# A nanobody on ribosomal protein uL22, one mutant at a time

Our target was the large ribosomal subunit protein uL22 from Deltaproteobacteria, a protein that helps line the tunnel through which new polypeptides leave the ribosome. The chain we worked with may be a single domain of it.

Target sequence: MEASATLRNIRISAKKMGPVLKLVRGRSLNQALAQLRFTPRKGAKILQKVMESARANAFEKQIDVDNLKVKTVFVNKGPTMFRIMTRQRGMAHRIQKRMSHVTVVLED

The binder was a nanobody, a single antibody domain with three variable loops, CDR1 to CDR3. Its residues are numbered straight along the chain, not by an antibody scheme.

Starting nanobody: DVQLQESGGGLVQAGGSLRLSCAASGSVFGIYTSGWWRQAPGKEREFVARINDEGRTTLADSVKGRFTISIDSAENTLALQMNRLKPEDTAVYYCFALGFRVYWGQGTQVTVSS

The predicted pose of the binder on its target:
Amino acid sequence: MEASATLRNIRISAKKMGPVLKLVRGRSLNQALAQLRFTPRKGAKILQKVMESARANAFEKQIDVDNLKVKTVFVNKGPTMFRIMTRQRGMAHRIQKRMSHVTVVLED
Amino acid sequence: DVQLQESGGGLVQAGGSLRLSCAASGSVFGIYTSGWWRQAPGKEREFVARINDEGRTTLADSVKGRFTISIDSAENTLALQMNRLKPEDTAVYYCFALGFRVYWGQGTQVTVSS
Repeated sequence: MEASATLRNIRISAKKMGPVLKLVRGRSLNQALAQLRFTPRKGAKILQKVMESARANAFEKQIDVDNLKVKTVFVNKGPTMFRIMTRQRGMAHRIQKRMSHVTVVLED
Repeated sequence: DVQLQESGGGLVQAGGSLRLSCAASGSVFGIYTSGWWRQAPGKEREFVARINDEGRTTLADSVKGRFTISIDSAENTLALQMNRLKPEDTAVYYCFALGFRVYWGQGTQVTVSS
């Protein structure tokens, strides 16, 4: 049985998420959560949140959450937002704000 | 380890209301996803409601519009407000929290008479 969760439109690039996803691939849910709790990176907090949501969804389905493992974890690019920033008197400057969607799939 | 204790169960007539409370021996409400399950005699246990650390709630379809889940930050308790109760709501109601492991309460009986 499987349970999943996706957190959409997260203000982090897919490139910055990739290394964090490696921390949890192939691990049990409990091992992955323990490691993420003590990893002081924005991506780790995001992934922890997605994994906890997937655990709650599994729990709702009556899956034994103590025996779950990470089946799949991935990031997709979301929309790119633009902001106008004035850095010098009279000049406008566009900066890009990349977003991502993070998905976790858990299996027993 | 964290201990959970339910209160507020009892006997009520159909159409009535009850408010269940769950107290914790440690800080779990507002930090971990927590909620309520129920089990009627001879039936499998059933999800009722949950609330996450951001206050987002999820309710089972069978109780939507009748039940409300909330956290009382001042009292450090989790609450389930049950309105328009039906005989099929009769069950033992269990509080849970998804912390480092699953924490369960011992349950409180709710009986709805017709």

Everything here was computed: the structures are models, and each effect I report comes from how a structure predictor scored the interface, not from a binding experiment.

In the starting model, the nanobody sat on a helical face of uL22 and the loop beside it. The target's Phe59 was the greasy centre, covered by the binder's Trp37, Phe96, Leu98, Val102 and Trp104. Around it lay polar contacts. The binder's Arg50 formed a salt bridge with the target's Glu60 and hydrogen bonds to Asn57 and the backbone of Ala56, while Glu54 paired with Lys49. In CDR3, Phe100 lay against the target's Arg37, and the backbones of Leu98 and Gly99 hydrogen-bonded to Arg55. That was our first working design.

## 1. Arg50 to Pro, with Glu54 to Asp

This mutant swapped two CDR2 residues, and it ranked far lower than the working design, which stayed as it was. Arg50 had held Glu60, Asn57 and Ala56; Glu54 had held Lys49. The model gave no trustworthy placement for the mutant, so its new contacts can't be read. Proline has no charge to offer Glu60, which probably hurt, whereas aspartate keeps the negative charge of glutamate on a shorter side chain. The pair alone could not tell us how to divide the blame.

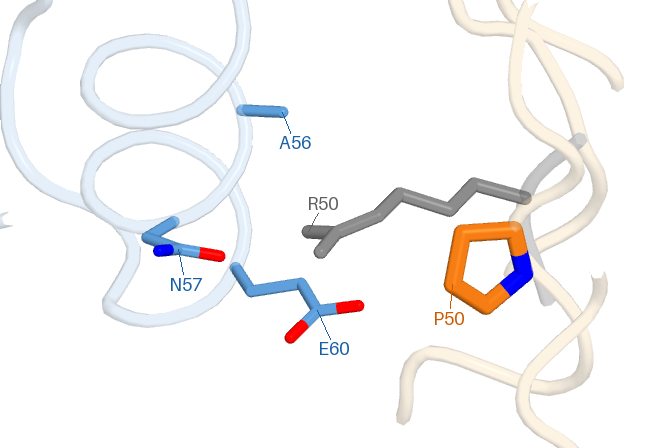
Close-up of Arg50 to Pro, with the old side chain in gray, the new one in orange, and the target's Ala56, Asn57 and Glu60 in blue. Dashes in these pictures mark polar contacts in a single prediction; the text counts only contacts that most of the models share.

## 2. Val28 to Ile, with Val102 to Ala

Here one swap fell in CDR1 and the other in CDR3. The predicted effect was negative, and we kept the working design. Residue 28 had no steady contact with uL22 before or after. Val102 had rested against the target's Phe59, and alanine scarcely reached it. The likely reason is size: a smaller side chain covers less of that aromatic ring, though the two swaps were not separated here.

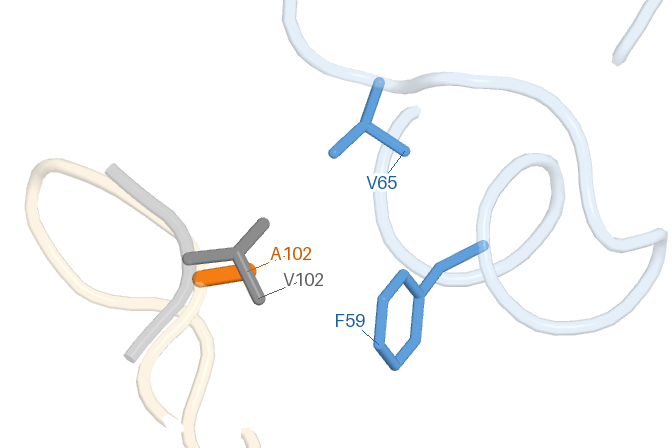
Close-up of Val102 to Ala, with the target's Phe59 and Val65.

## 3. Asn52 to Ser

This single CDR2 swap was predicted to weaken binding, so it was not carried forward. Neither asparagine nor serine made a steady contact with the target, and no other contact was seen to change. The contacts simply don't explain the result.

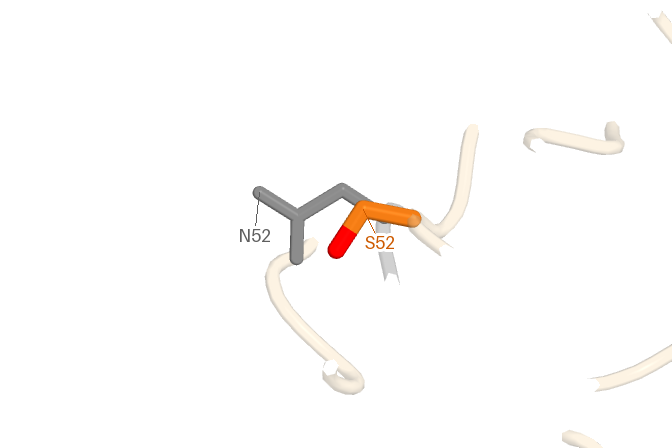
Close-up of Asn52 to Ser, with no target residue near enough to be drawn.

## 4. Arg50 to Ile

With Arg50 swapped alone, the mutant was predicted to be severely harmful, and the working design stood. The arginine's salt bridge to Glu60 and its hydrogen bonds at Asn57 and Ala56 had no dependable replacement, because the predictor again failed to settle on a pose. Isoleucine is bulky but uncharged and can't hydrogen-bond through its side chain, a plausible reason for the loss. This time no second swap clouded the picture: losing Arg50 was enough.

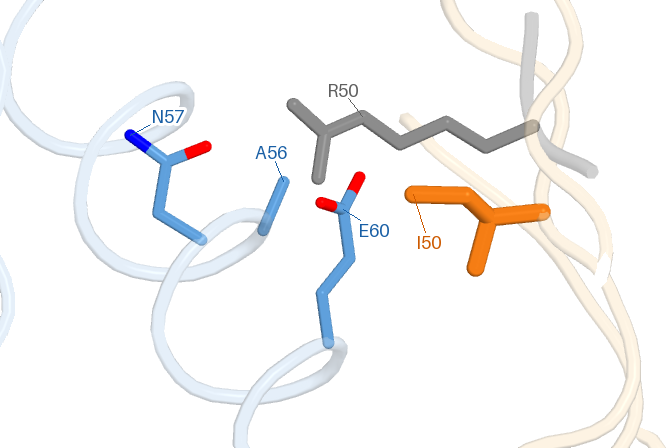
Close-up of Arg50 to Ile, with the target's Ala56, Asn57 and Glu60.

## 5. Thr33 to Tyr

This CDR1 swap ranked higher, and the mutant became the new working design. Thr33 had only grazed the target's Ala56. Tyr33 lay against Glu52, Ser53 and Ala56, all on a helix. The gain probably came from size, since a large aromatic side chain can cover surface that a small threonine leaves open.

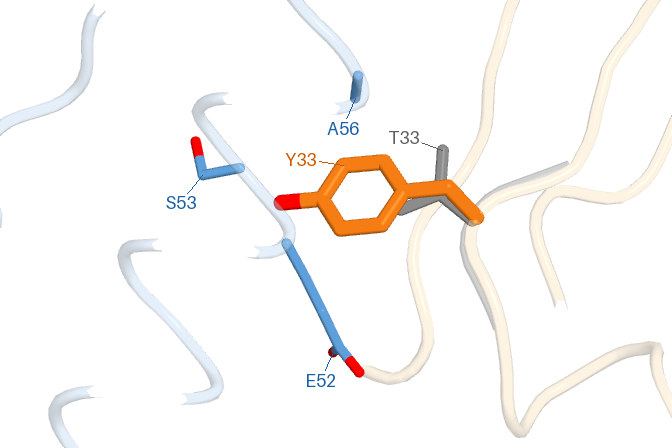
Close-up of Thr33 to Tyr, with the target's Glu52, Ser53 and Ala56.

## 6. Tyr33 to Phe, with Val102 to Lys

One swap removed the new tyrosine's hydroxyl, and the other put a charge in CDR3. Together they were expected to reduce affinity drastically, and we went back to the working design. Tyr33 had covered Glu52, Ser53 and Ala56, and Val102 had covered Phe59; the mutant's own pose was too uncertain to interpret. A charged lysine is a poor match for the greasy Phe59, so it was the natural suspect, but this mutant could not prove it.

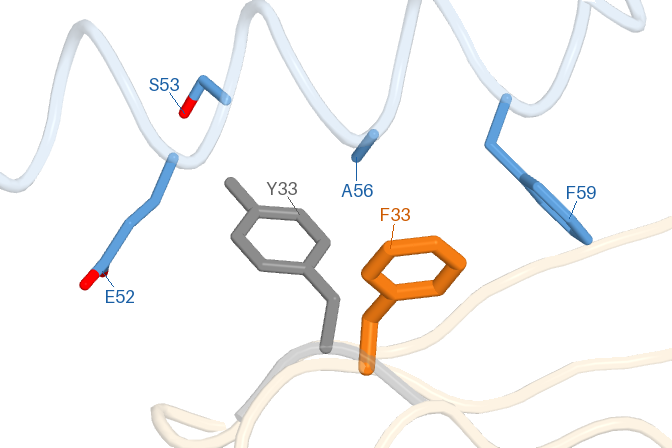
Close-up of Tyr33 to Phe, with the target's Glu52, Ser53, Ala56 and Phe59.

## 7. Tyr32 to Ser, with Phe100 to Asn

These swaps, in CDR1 and CDR3, both replaced an aromatic residue with a small polar one. The pair was predicted to strengthen binding and was carried forward. Tyr32 had made no steady contact, while Ser32 hydrogen-bonded to the target's Arg55. Phe100 gave up its packing on Arg37, and Asn100 put nothing steady in its place. Elsewhere, the binder's Asp53 gained a salt bridge with Lys49. Perhaps the new polar contacts outweighed the lost packing, but the share of each swap stayed unknown.

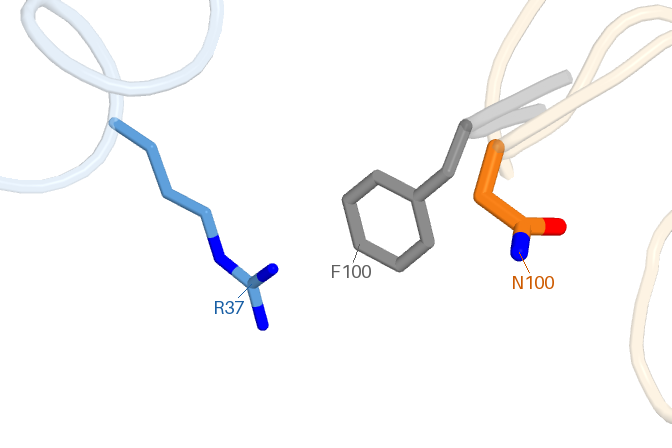
Close-up of Phe100 to Asn, with the target's Arg37.

## 8. Arg56 to Ser

Swapping this CDR2 arginine for serine had a positive predicted effect, and the working design took on Ser56. Yet neither side chain made a steady contact with uL22, and the Asp53 salt bridge to Lys49 gained one step earlier disappeared. On contacts alone we would not have expected a gain, and they offer no explanation for it.

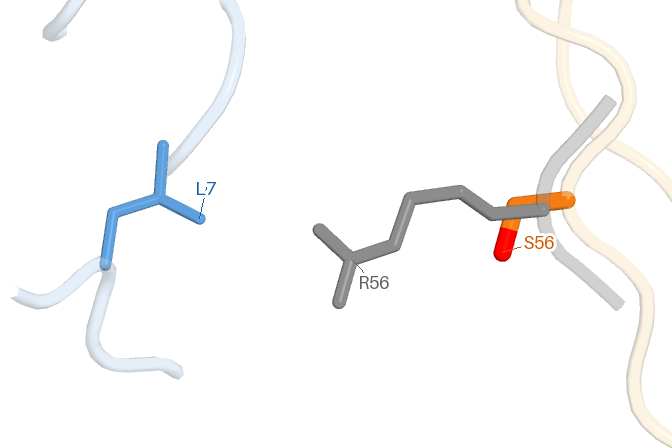
Close-up of Arg56 to Ser, with the target's Leu7.

## 9. Tyr33 to Arg, with Asn100 to Gly

This mutant changed CDR1 and CDR3 together and ranked far lower, leaving the working design in place. Tyr33 had covered Glu52, Ser53 and Ala56, whereas Asn100 had only brushed the target's Asn30. No reliable pose emerged for the mutant. Arginine gives up the aromatic ring at position 33, which may well have mattered more than the slight contact at 100, but the two were not tested apart.

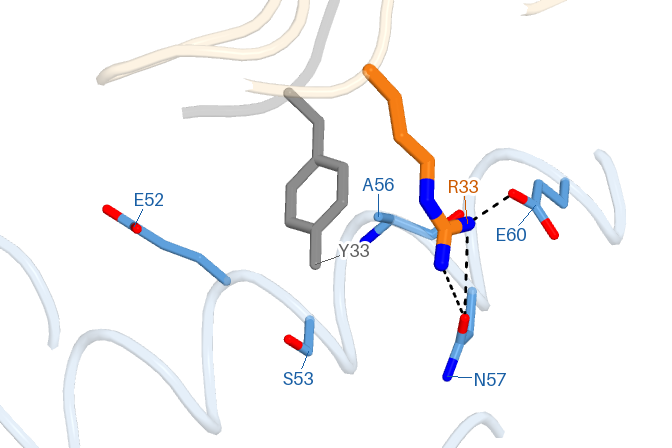
Close-up of Tyr33 to Arg, with the target's Glu52, Ser53, Ala56, Asn57 and Glu60.

## 10. Tyr33 to Arg, with Val102 to Ala

The arginine at 33 came back, now beside a trimmed residue 102. The mutant was predicted to be strongly harmful, and the working design did not change. At stake were Tyr33's packing on Glu52, Ser53 and Ala56 and Val102's packing on Phe59, and once more the model could not place the complex dependably. Both swaps removed nonpolar surface, a likely contributor, though their shares could not be read from this pair.

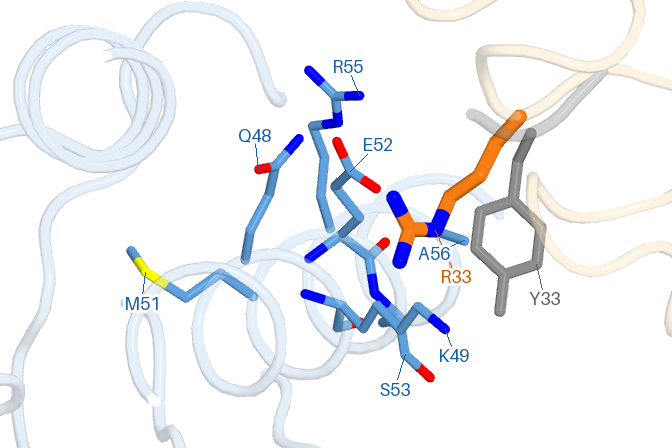
Close-up of Tyr33 to Arg laid onto the earlier design's pose, with target residues including Glu52, Ser53, Arg55 and Ala56.

## 11. Val102 to Ala

Alone, this CDR3 swap ranked lower, and valine stayed. The packing on the target's Phe59 was lost. In exchange, the backbone at Ala102 hydrogen-bonded to Asp66 and the binder's Arg50 packed on Glu60, while Leu98 lost its backbone hydrogen bond to Arg55. The smaller side chain's poorer cover of Phe59 is the simplest explanation. The drop was plain but not the collapse seen in the previous mutant, which suggests that Arg33 did much of the damage there.

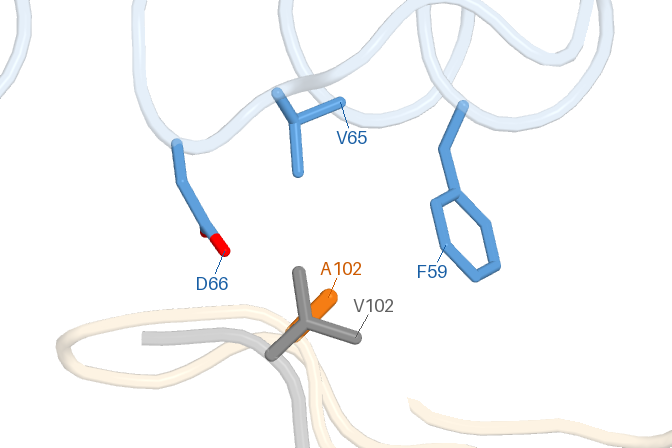
Close-up of Val102 to Ala, with the target's Phe59, Val65 and Asp66.

## 12. Gly99 to Gln, with Val102 to Asn

Two neighbouring CDR3 positions were swapped, and binding was predicted to weaken severely. We held on to the working design. Gly99 had used its backbone to hydrogen-bond to the target's Arg55, and Val102 had packed on Phe59; neither contact could be followed into the mutant, whose pose was unreliable. Asparagine is polar and suits Phe59 less well than valine, but glutamine is also far larger than glycine, so either swap might have been to blame.

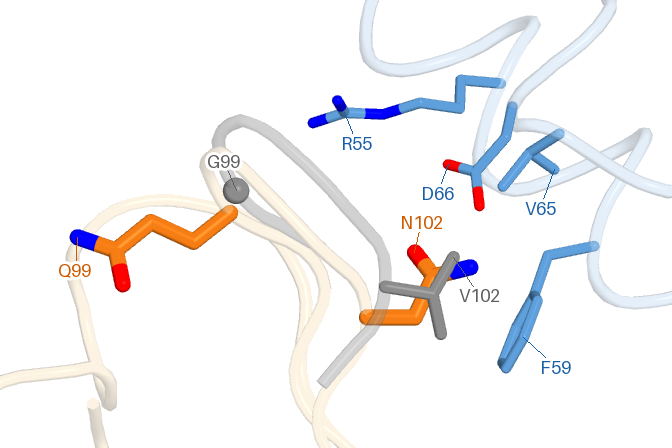
Close-up of Val102 to Asn and Gly99 to Gln, with the target's Arg55, Phe59, Val65 and Asp66.

## 13. Val28 to Thr, with Asp53 to Asn

This pair, in CDR1 and CDR2, was expected to enhance affinity, and both swaps entered the working design. Neither position touched the target steadily before or after. The changes appeared elsewhere: Ser32 now packed on Glu52, and the backbone of Asn100 hydrogen-bonded to the target's Asn30, while Leu98 lost its backbone hydrogen bond to Arg55. Those shifts may have helped on balance, but nothing showed which swap caused them.

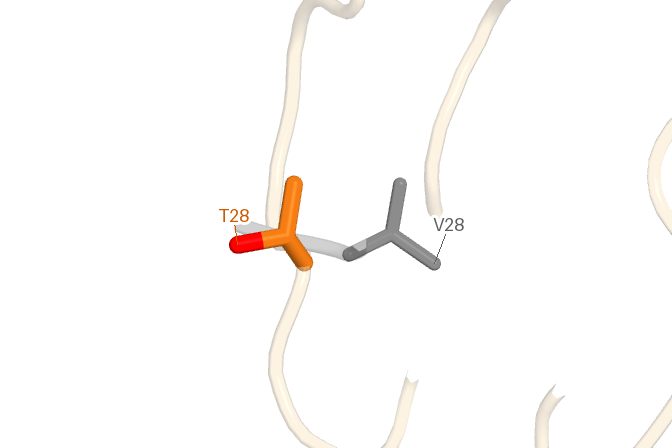
Close-up of Val28 to Thr, with no target residue near enough to be drawn.

## 14. Arg50 to Leu

Leucine at position 50 was predicted to be very damaging, so arginine stayed. The salt bridge to Glu60 and the hydrogen bonds to Asn57 and the Ala56 backbone were again what the swap put at risk, and again no believable pose followed. Like isoleucine, leucine offers bulk without charge, which was probably not what this polar spot needed.

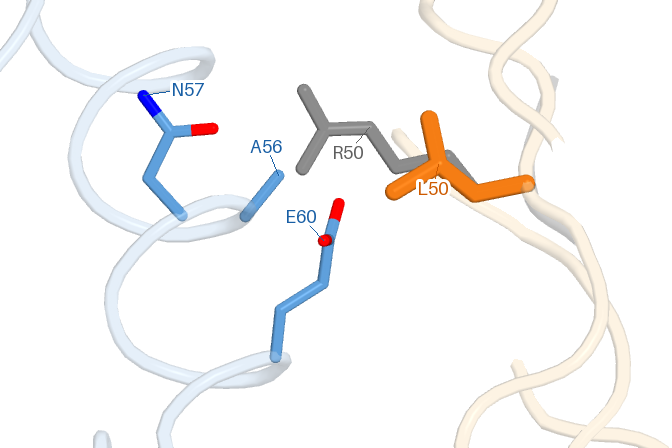
Close-up of Arg50 to Leu laid onto the earlier design's pose, with the target's Ala56, Asn57 and Glu60.

## 15. Asn52 to Ser

We had met this swap before, on an earlier background. This time it was predicted to be harmless, ranking level with the working design, which we left alone. As before, residue 52 had no steady contact in either form. The effect of this swap evidently depended on the rest of the binder, in a way the contacts don't reveal.

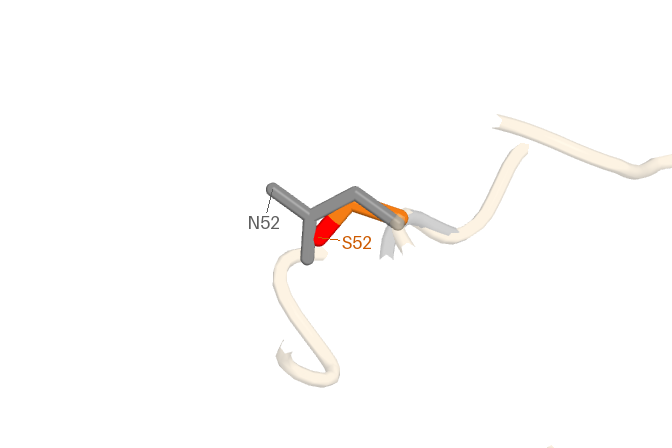
Close-up of Asn52 to Ser in the later design, with no target residue near enough to be drawn.

## 16. Arg50 to Gln, with Val102 to Phe

A polar but uncharged residue went in at 50 and a larger aromatic one at 102. The mutant ranked far lower and was dropped. Arg50's contacts with Glu60, Asn57 and Ala56 and Val102's packing on Phe59 were all in play, with no dependable pose to show what became of them. Glutamine can hydrogen-bond but can't supply the positive charge facing Glu60, a likely part of the trouble. Whether phenylalanine also did harm remained open.

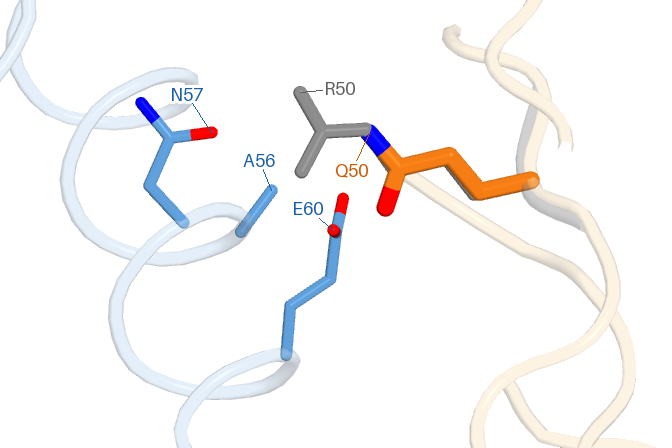
Close-up of Arg50 to Gln laid onto the earlier design's pose, with the target's Ala56, Asn57 and Glu60.

## 17. Arg50 to Asn

Asparagine, tested alone, was also predicted to weaken binding greatly, and the working design kept its arginine. The model lost its confident pose once more. Asparagine is polar, so hydrogen-bonding ability by itself did not rescue this position; the missing positive charge, the shorter reach, or both may explain why.

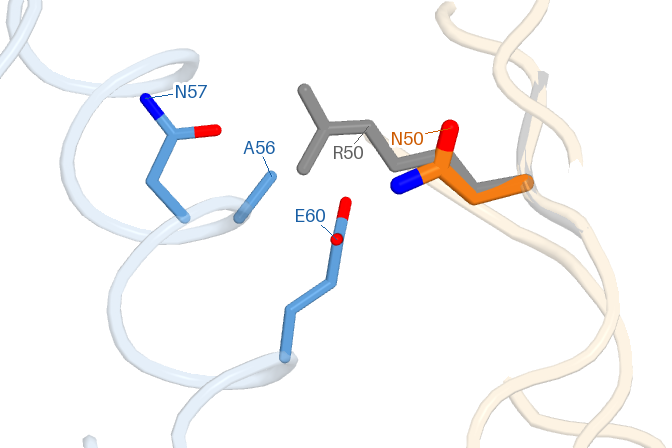
Close-up of Arg50 to Asn laid onto the earlier design's pose, with the target's Ala56, Asn57 and Glu60.

## 18. Ser32 to Tyr, with Tyr33 to Phe

Two adjacent CDR1 residues changed, and the predicted effect was neutral, so the working design stood. Tyr32 still packed on Glu52 but lost serine's hydrogen bond to Arg55. Phe33 covered Glu52, Ser53 and Ala56 just as Tyr33 had, and the backbone of Val102 gained a hydrogen bond to Asp66. The aromatic ring at 33 seemed to matter more than its hydroxyl. That also pointed back to Lys102 as the likelier culprit in the sixth mutant, though the background had changed since then.

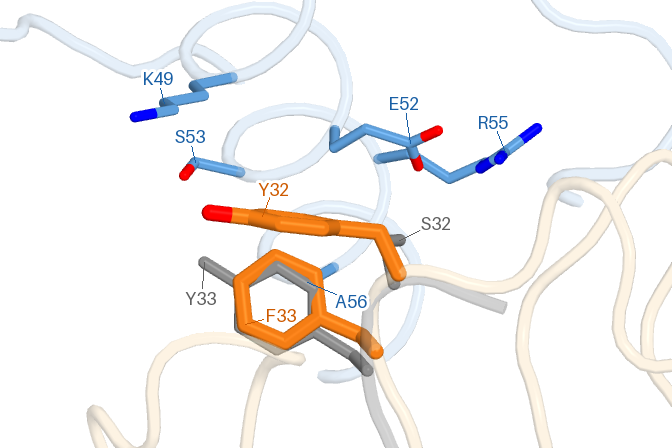
Close-up of Tyr33 to Phe and Ser32 to Tyr, with the target's Lys49, Glu52, Ser53, Arg55 and Ala56.

## 19. Asn100 to Gln

This CDR3 swap made no real difference to the ranking, and asparagine was kept. The hydrogen bond to the target's Asn30 came from the binder's backbone at position 100, and it was present with either side chain. That fits the result: the swap lengthened a polar side chain without disturbing the contact.

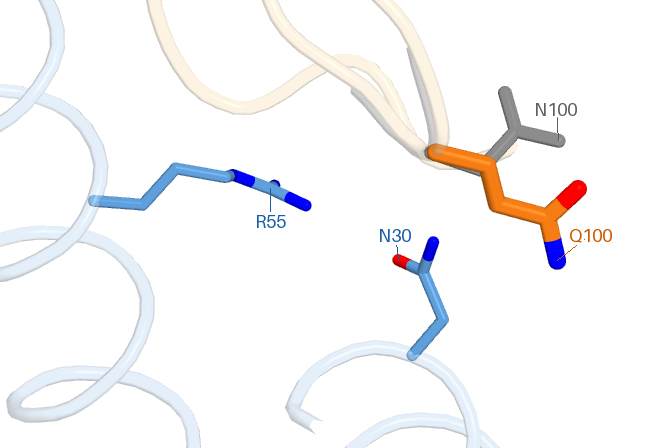
Close-up of Asn100 to Gln, with the target's Asn30 and Arg55.

## Where the design ended up

The best design overall was the mutant from the thirteenth round. It differed from the start by Val28 to Thr, Tyr32 to Ser, Thr33 to Tyr, Asp53 to Asn, Arg56 to Ser and Phe100 to Asn. It ranked far higher than the starting nanobody, with a confidently predicted interface.

Final nanobody: DVQLQESGGGLVQAGGSLRLSCAASGSTFGISYSGWWRQAPGKEREFVARINNEGSTTLADSVKGRFTISIDSAENTLALQMNRLKPEDTAVYYCFALGNRVYWGQGTQVTVSS

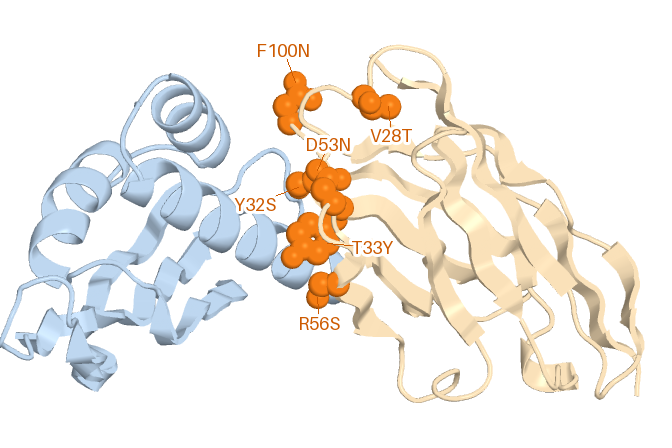
The whole final complex, with the target in pale blue, the binder in pale orange, and the side chains that differ from the start as orange spheres.

## What this target wants from a binder

The predictions most clearly favored arginine at position 50, facing the target's Glu60, Asn57 and Ala56. Isoleucine, leucine and asparagine each failed badly alone, and proline and glutamine failed in pairs. Uncharged replacements are best avoided; lysine was never tried.

At position 33 they favored a large aromatic side chain over the target's Glu52, Ser53 and Ala56. Tyrosine beat threonine, and phenylalanine looked equivalent in one pair. Arginine appeared only in pairs that collapsed, so it is a poor bet, if not a proven one.

Phe59 wanted greasy cover. At position 102, valine beat alanine, while lysine, asparagine and phenylalanine appeared only in failed pairs, where the blame was shared. Trp37, Phe96, Leu98 and Trp104 also covered Phe59 in the final model, but none was tested, and nor was Glu54 on its own. Gly99 is best left alone until a single swap says otherwise.

Position 100 tolerated asparagine or glutamine, with its backbone making the contact. Position 32 accepted serine, and tyrosine too when paired with Phe33. Finally, residues that don't touch the target can still shift the prediction: Arg56 to Ser helped, and Asn52 to Ser went from harmful to neutral as the background changed. Such swaps deserve a test on the current design, not an assumption.